# Designing a minibinder against FlgN

The target is the FlgN protein from Planctomycetota.

Target sequence: MDKKKKTEILSALALDYEILFNHTLEIKKVLLNDLSEGLLETIFEKRGLLLERMSLSIKYYNPINEFCNFTDSIRQDSEIDELLHKIKQKSNAITVLNEEIASLIKQHINNITSYLVKLREGKHYMDTIKMHYNITSSLIDMCG

Starting binder: MRLLRLYFRFQIQKLKTNAIFQIAYIRLFVSGGISEELVKKVRRRFREQVKEVREEEEEEMKKL

In silico complex, binder last:
Amino acid sequence: MDKKKKTEILSALALDYEILFNHTLEIKKVLLNDLSEGLLETIFEKRGLLLERMSLSIKYYNPINEFCNFTDSIRQDSEIDELLHKIKQKSNAITVLNEEIASLIKQHINNITSYLVKLREGKHYMDTIKMHYNITSSLIDMCG
Amino acid sequence: MRLLRLYFRFQIQKLKTNAIFQIAYIRLFVSGGISEELVKKVRRRFREQVKEVREEEEEEMKKL
């Protein structure tokens, strides 16, 4: 059973995690800078396609029995340990970014919702004033 | 409305990121006798978590 094959699988996984990290960082940058919902959707699609590809890849990584007997040998290999550390480091970084992104999206939603509430309250106040003075509906049409 | 939908899509992608890491680790390093049962558990938990996110999305969309 082939150390070279396990190294190739881990190297491919490490590359996929690096690309995933970069897509995730792009999402954060869009949310922090000049929010474009179109650009955000494009990056979400890219990240979603990568995640789907990774899901399919890990389905076929190993016949489980073929690799079980190499686990202790693999843990003692410094090249494999380095790849595992790199993958774990990126996975942890992606987890942190994911929590930051969720918070940023929620913050943007709350800001938009609060603004819409203020617009509705302002319209209600104006409608109340117009009813009180029996002003013609032509002013409402100008606002519409 | 679009940003709220993107938020819930992001939450599902976040859950998928976690599930992918767990399944990759199990398939590479867990003994073959039990690894498929652990993968099934991870997939079941992921499906349950996605269902919860979808239910929350429906509730939030009704408020609009």

All structures and effects on binding are computed rather than measured, with each outcome reflecting how a predicted interface scores.

## The start of binder helix 1

Variant 1, L3F+L4F+Y7L, scores far below the starting design, which is the initial baseline. In that baseline, binder L3 rests against target I105, H108 and I109, binder L4 against target I109, and binder Y7 against target A102, I105, K106 and I109. The replacements put two larger rings on this mostly hydrophobic patch and remove another, which may spoil the fit. The variant has no reliable pose, and no single replacement can be blamed.

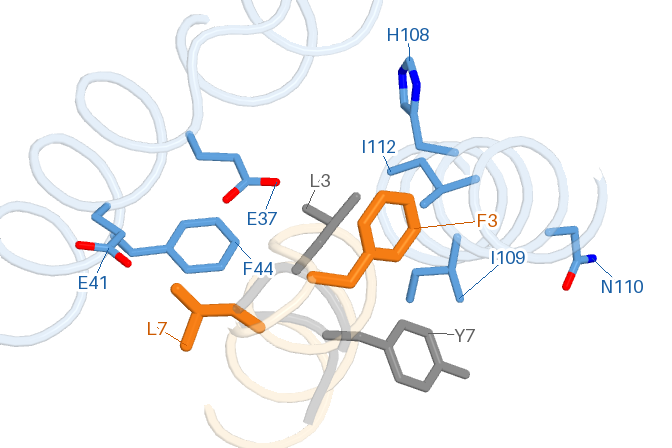
L3F and Y7L are overlaid on the baseline pose near target F44, H108 and I109, with old side chains gray, new ones orange and target residues blue. Here and below, any dashes link polar atoms that lie close in one sampled model; some don't hold up in repeat predictions, and the text doesn't count them.

Variant 2, L3M, underperforms heavily in silico. Methionine is still hydrophobic, yet the binder can no longer be placed with confidence. The patch at target I105, H108 and I109 may prefer leucine's compact, branched shape to a longer, more flexible chain.

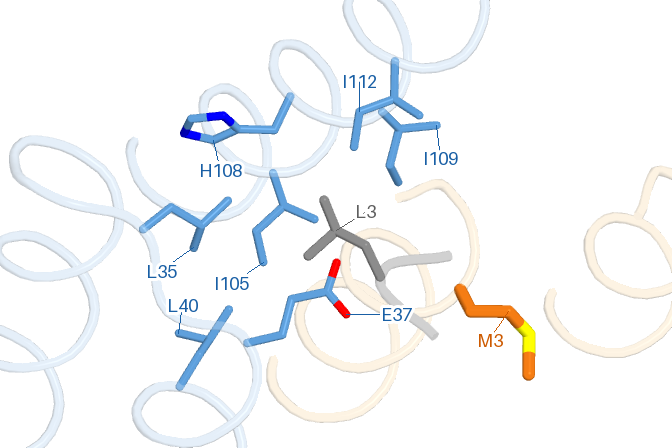
L3M is shown on the baseline pose beside target I105, H108 and I109.

## The interface margins and binder helix 2

Variant 3 carries N18Y and scores far below the baseline. Binder N18, midway along helix 1, only grazes target T95. A bulky tyrosine might crowd this margin, but there is no dependable pose in which to check that.

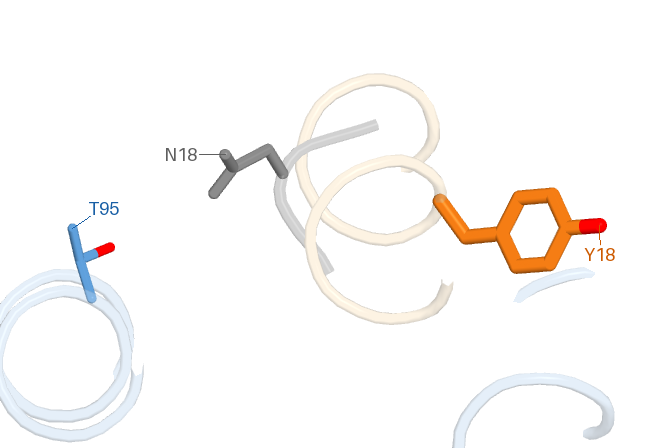
N18Y is overlaid on the baseline pose next to target T95.

With E52K, variant 4 underperforms by a wide margin in silico. Binder E52 lies in helix 2 and has no consistent contact with the target, yet reversing its charge leaves the pose uncertain. The contacts do not explain this result.

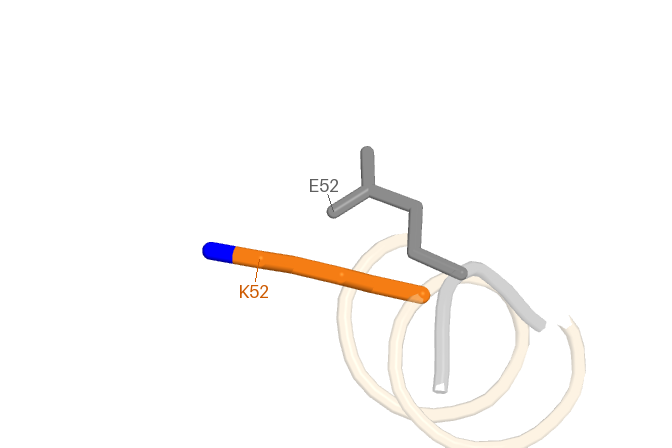
Binder E52K is shown on the baseline pose, with no target residue near enough to draw.

## Along binder helix 1, from end to end

Variant 5, Q11D+R27P, scores far below the baseline. Binder Q11 only brushes target A102, while binder R27 hydrogen-bonds to the backbone of target I58. Proline cannot donate that bond and tends to break helices, so it is a plausible cause. The new aspartate could also contribute, and the variant yields no trustworthy pose.

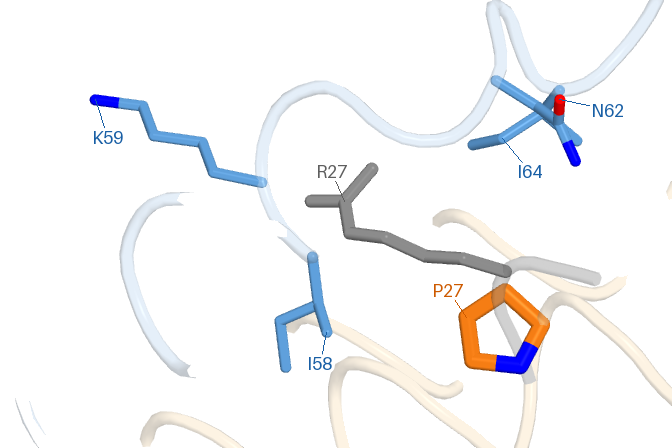
R27P is overlaid on the baseline pose near target I58, K59 and N62.

Variant 6, R2H, strongly outperforms the baseline in silico. Binder R2 forms a salt bridge with target E41, whereas the shorter, largely neutral histidine lies against target E37. Contacts also change far along the helix: binder F21 gains target L20 and I94, and binder R27 gains target Y61. Nearer the replacement, binder L6 loses target L40. The benefit may come from a subtly better seating of the whole helix, and the original salt bridge appears dispensable. R2H is carried into the new baseline.

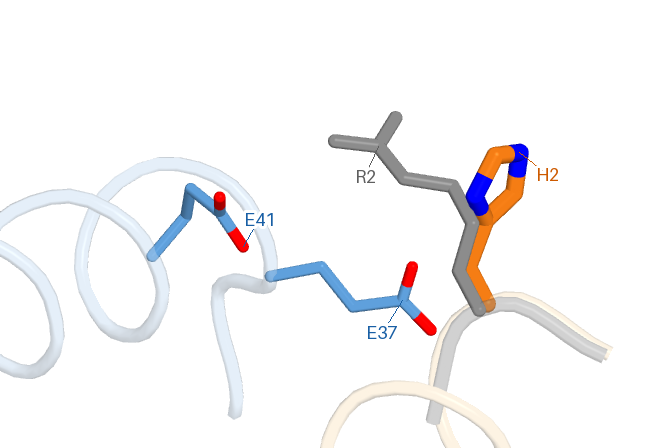
R2H is shown with target E37 and E41.

I23L+F29Y, variant 7, scores far below this baseline. Binder I23 sits against target I58 and binder F29 against target L84, both hydrophobic pairings late in helix 1. One replacement moves a side-chain branch and the other adds a hydroxyl. Either might disturb the packing, but the predicted pose is too uncertain to show how.

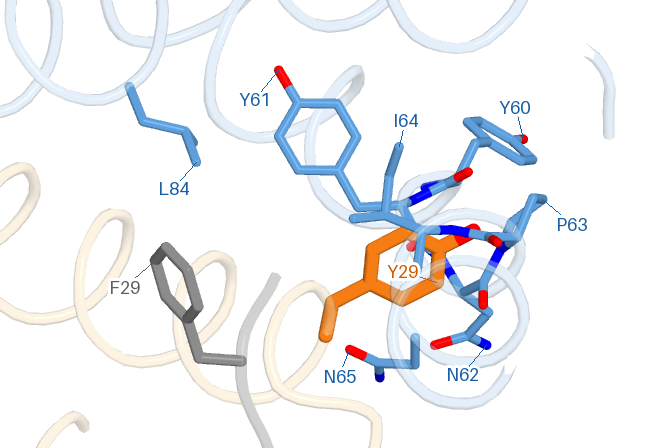
F29Y is overlaid on the baseline pose near target Y61, I64 and L84.

Variant 8 combines F10H+L28T and outperforms the baseline in silico. Binder F10 occupies a site lined by target F44, R47, N98, I101, A102 and I105. Histidine retains much of that packing and adds hydrogen bonds to target R47 and the backbone of target N98. At binder position 28, leucine's contact with target L10 gives way to a threonine that hydrogen-bonds to target Y61 and touches target L84.

Elsewhere, binder L3 trades target I105 for E37, binder L6 regains target L40, and binder I20 loses target L51. Both replacements seem to suit sites that mix hydrophobic surface with polar partners, although their contributions cannot be separated. Both join the baseline.

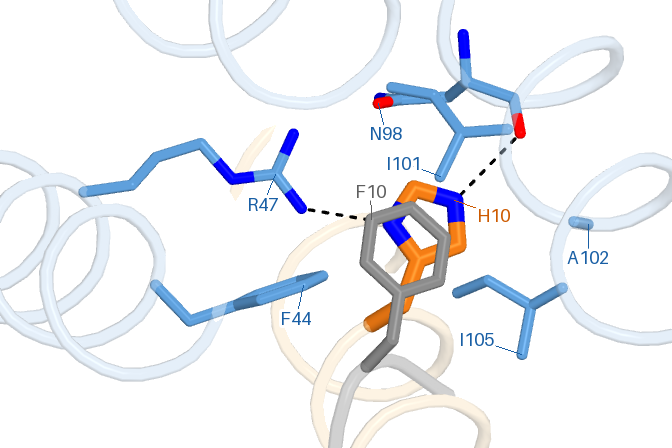
F10H is shown among target F44, R47, N98 and I101.

## The face toward target E41, F44 and I105

Variant 9, H2R+R9W+T17I, underperforms severely in silico. In the current baseline, binder H2 touches target E37 and hydrogen-bonds to target E41. Binder R9 forms a salt bridge with that same glutamate and leans on target F44, while binder T17 meets target Y17 and L20. In the variant the pose shifts: binder R2 and I17 have no stable partners, and binder W9 lands on target I58. Losing the polar links to target E41 may contribute, and H2R undoes an earlier gain, but none of the replacements is isolated here.

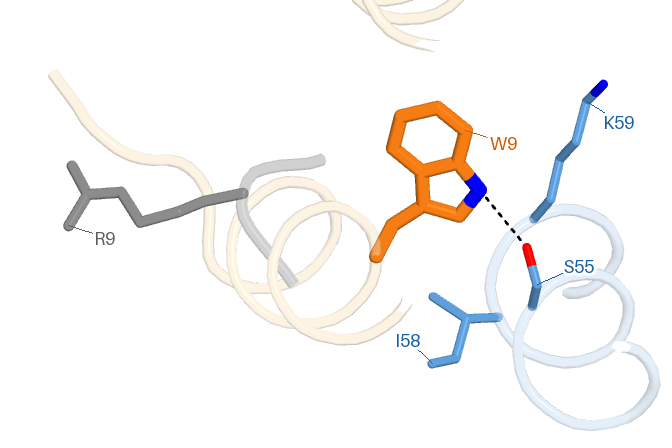
R9W is shown near target S55, I58 and K59, with the old binder overlaid on the new pose.

Variant 10 carries Y7L+R9D and scores far below the baseline. Binder Y7 normally covers target A102, I105 and K106. The variant adopts a different pose, in which binder L7 meets target K123 and binder D9 has no lasting contact. Aspartate would put a negative charge near target E41, where arginine supplies a positive one. That repulsion, the loss of the tyrosine ring, or both could disfavor the original placement.

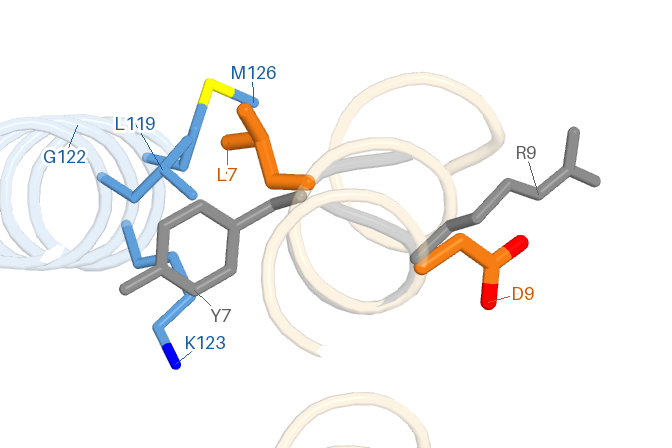
Y7L and R9D are shown with target L119, K123 and M126, with the old binder overlaid on the new pose.

H2R+R9W+S35G, variant 11, greatly underperforms in silico. It removes the binder H2 and R9 side chains that engage target E41, and no reliable pose emerges. Binder S35 in helix 2 has no regular target partner, though glycine could loosen the helix. The pair H2R+R9W is shared with variant 9, which makes it the likelier cause.

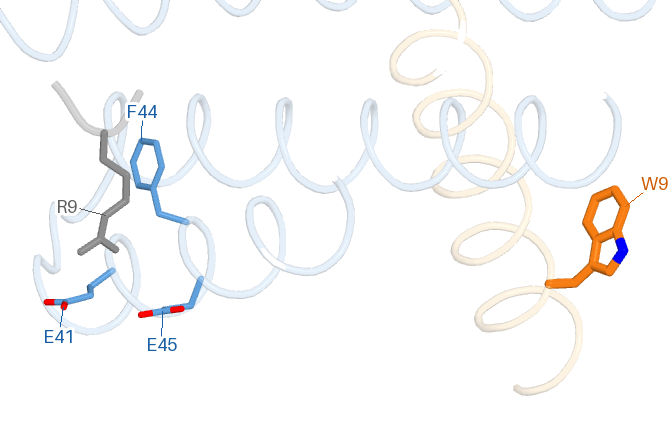
R9W is overlaid on the baseline pose beside target E41, F44 and E45.

Variant 12, L3R+H10Y, scores far below the baseline. Binder L3 touches target E37 and I109, and binder H10 hydrogen-bonds to target R47 and N98. Arginine brings a long, charged chain to a partly hydrophobic site, while tyrosine needs more room than histidine. Either could be unfavorable, but the variant's placement is too doubtful to interpret.

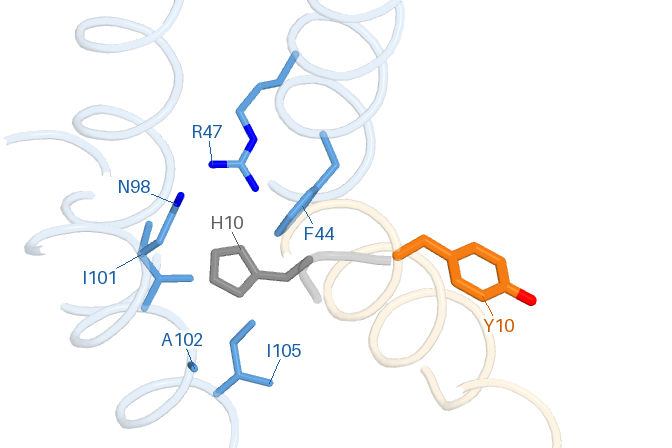
H10Y is shown on the baseline pose among target F44, R47 and N98.

## The sites around target Y61, R47 and I105

Variant 13, F21Y+A24F+F29Y, scores above the baseline. Binder A24 scarcely reaches target L13, I58 and Y61. Phenylalanine packs against these and extends to target L10, I87 and L84. Binder Y21 keeps the packing on target I87, K88 and S91 but loses a backbone hydrogen bond to target Y17, and binder Y29 only skims target L84.

Binder L3 gains target L35 and binder I20 regains target L51, while binder H2 and R9 lose their links to target E41. Filling the hydrophobic hollow at position 24 is the most plausible source of the gain, though A24F is not tested alone. All three replacements are carried forward. They include F29Y, also present in variant 7, so that replacement is tolerated in at least this setting.

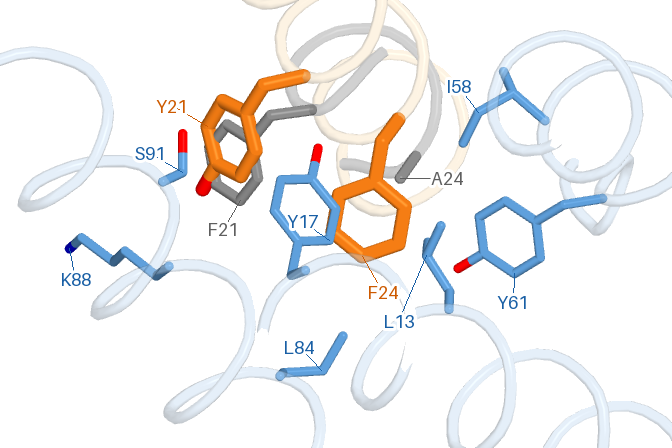
A24F and F21Y are shown with target L13, Y17, I58, Y61, L84 and K88.

With L6W+H10F+F24Y, variant 14 underperforms in silico. Binder W6 keeps leucine's contacts with target L40 and F44 but drops target E41. Binder F10 still touches target R47, N98 and I101, without histidine's hydrogen bonds. Binder Y24 hydrogen-bonds to the backbone of target M54 and I58 but gives up target L10, L84 and I87. The salt bridge from binder R9 to target E41 also returns. These polar gains apparently fail to offset the lost packing and hydrogen bonds, although each replacement's share is unknown.

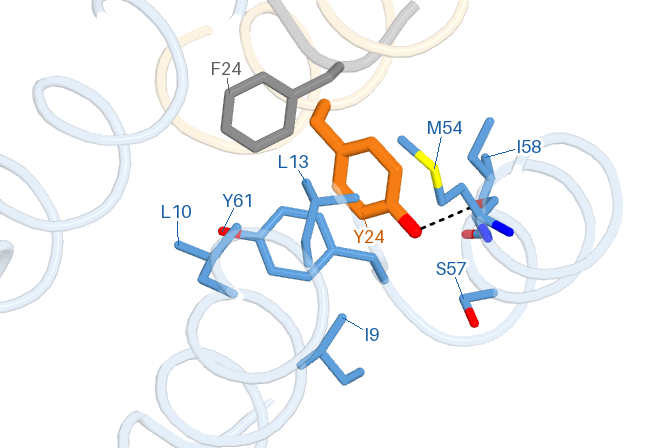
F24Y is shown with target L10, L13, M54, I58 and Y61.

Variant 15, Y7E+G32S, scores far below the baseline. The binder takes another pose, and tyrosine's packing on target A102, I105 and K106 gives way to a glancing contact between binder E7 and target L119. Binder G32 in helix 2 just reaches target I64, whereas serine finds no steady partner. Losing the aromatic ring is a reasonable explanation, consistent with both Y7L variants, but serine could also alter the backbone near the turn between the helices.

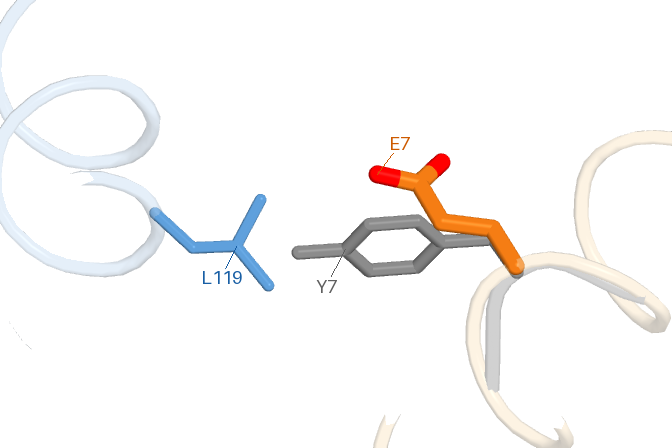
Y7E is shown near target L119, with the old binder overlaid on the new pose.

Variant 16, H10Y+K14R, underperforms the baseline in silico. Binder Y10 fills histidine's site and hydrogen-bonds to both the backbone and side chain of target N98, but it only packs against target R47. Binder R14 preserves lysine's contact with target N98 and its salt bridge to target E99. Farther away, binder Y7 gains target I109, while binder L3 loses target L35 and E37. The missing hydrogen bond to target R47 may matter, since phenylalanine lacks it too, though an effect of K14R cannot be excluded.

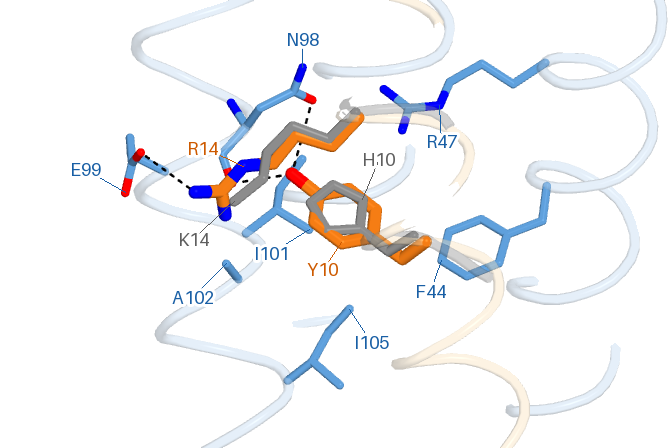
H10Y and K14R are shown with target F44, R47, N98 and E99.

## The whole interface

The best design is variant 13, which carries R2H+F10H+F21Y+A24F+L28T+F29Y relative to the start. It scores far above the starting design, and its interface is predicted with confidence.

Final binder: MHLLRLYFRHQIQKLKTNAIYQIFYIRTYVSGGISEELVKKVRRRFREQVKEVREEEEEEMKKL

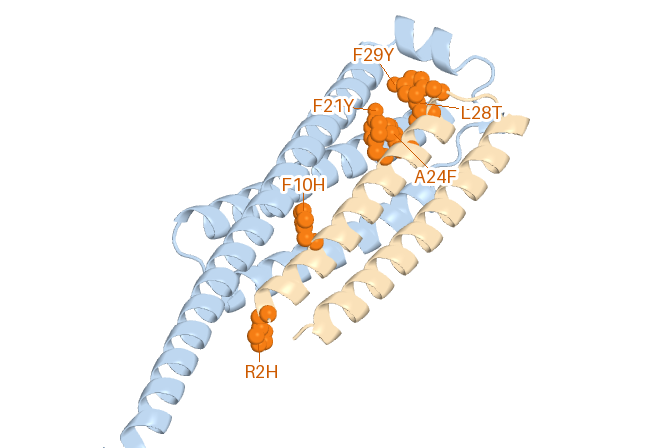
The final complex is shown with the target pale blue, the binder pale orange and the side chains that differ from the start as orange spheres.

The predictions favor a binder that lays one long helix along FlgN, with hydrophobic packing toward both ends and polar contacts between them. At the start of that helix they favor histidine over arginine at binder position 2, the only gain traced to a single replacement. They also favor leucine at position 3, against target H108 and I109. Binder L6 covers target L40 and F44, and binder Y7 covers target A102, I105 and K106.

In the middle, the favored design has histidine at position 10, a small ring that packs while hydrogen-bonding to target R47 and N98. Binder Q13 also bonds to target R47, and binder K14 and K16 pair with target E99 and E52, respectively. Farther along, binder I20 and I23 cover target I58, binder Y21 lies on target I87 and K88, and binder F24 fills the hydrophobic hollow. The small polar binder T28 bonds to target Y61. The preferences at positions 10, 21, 24 and 28 rest on combined replacements, and the roles of positions 13, 16 and 20 on modelled contacts alone.

The predictions disfavor methionine at binder position 3, tyrosine at 18 and lysine at 52, each tested alone on the starting design. With less certainty, they argue against removing binder Y7 or R9, placing rings larger than histidine at 10, adding a hydroxyl to the ring at 24, and putting proline at 27.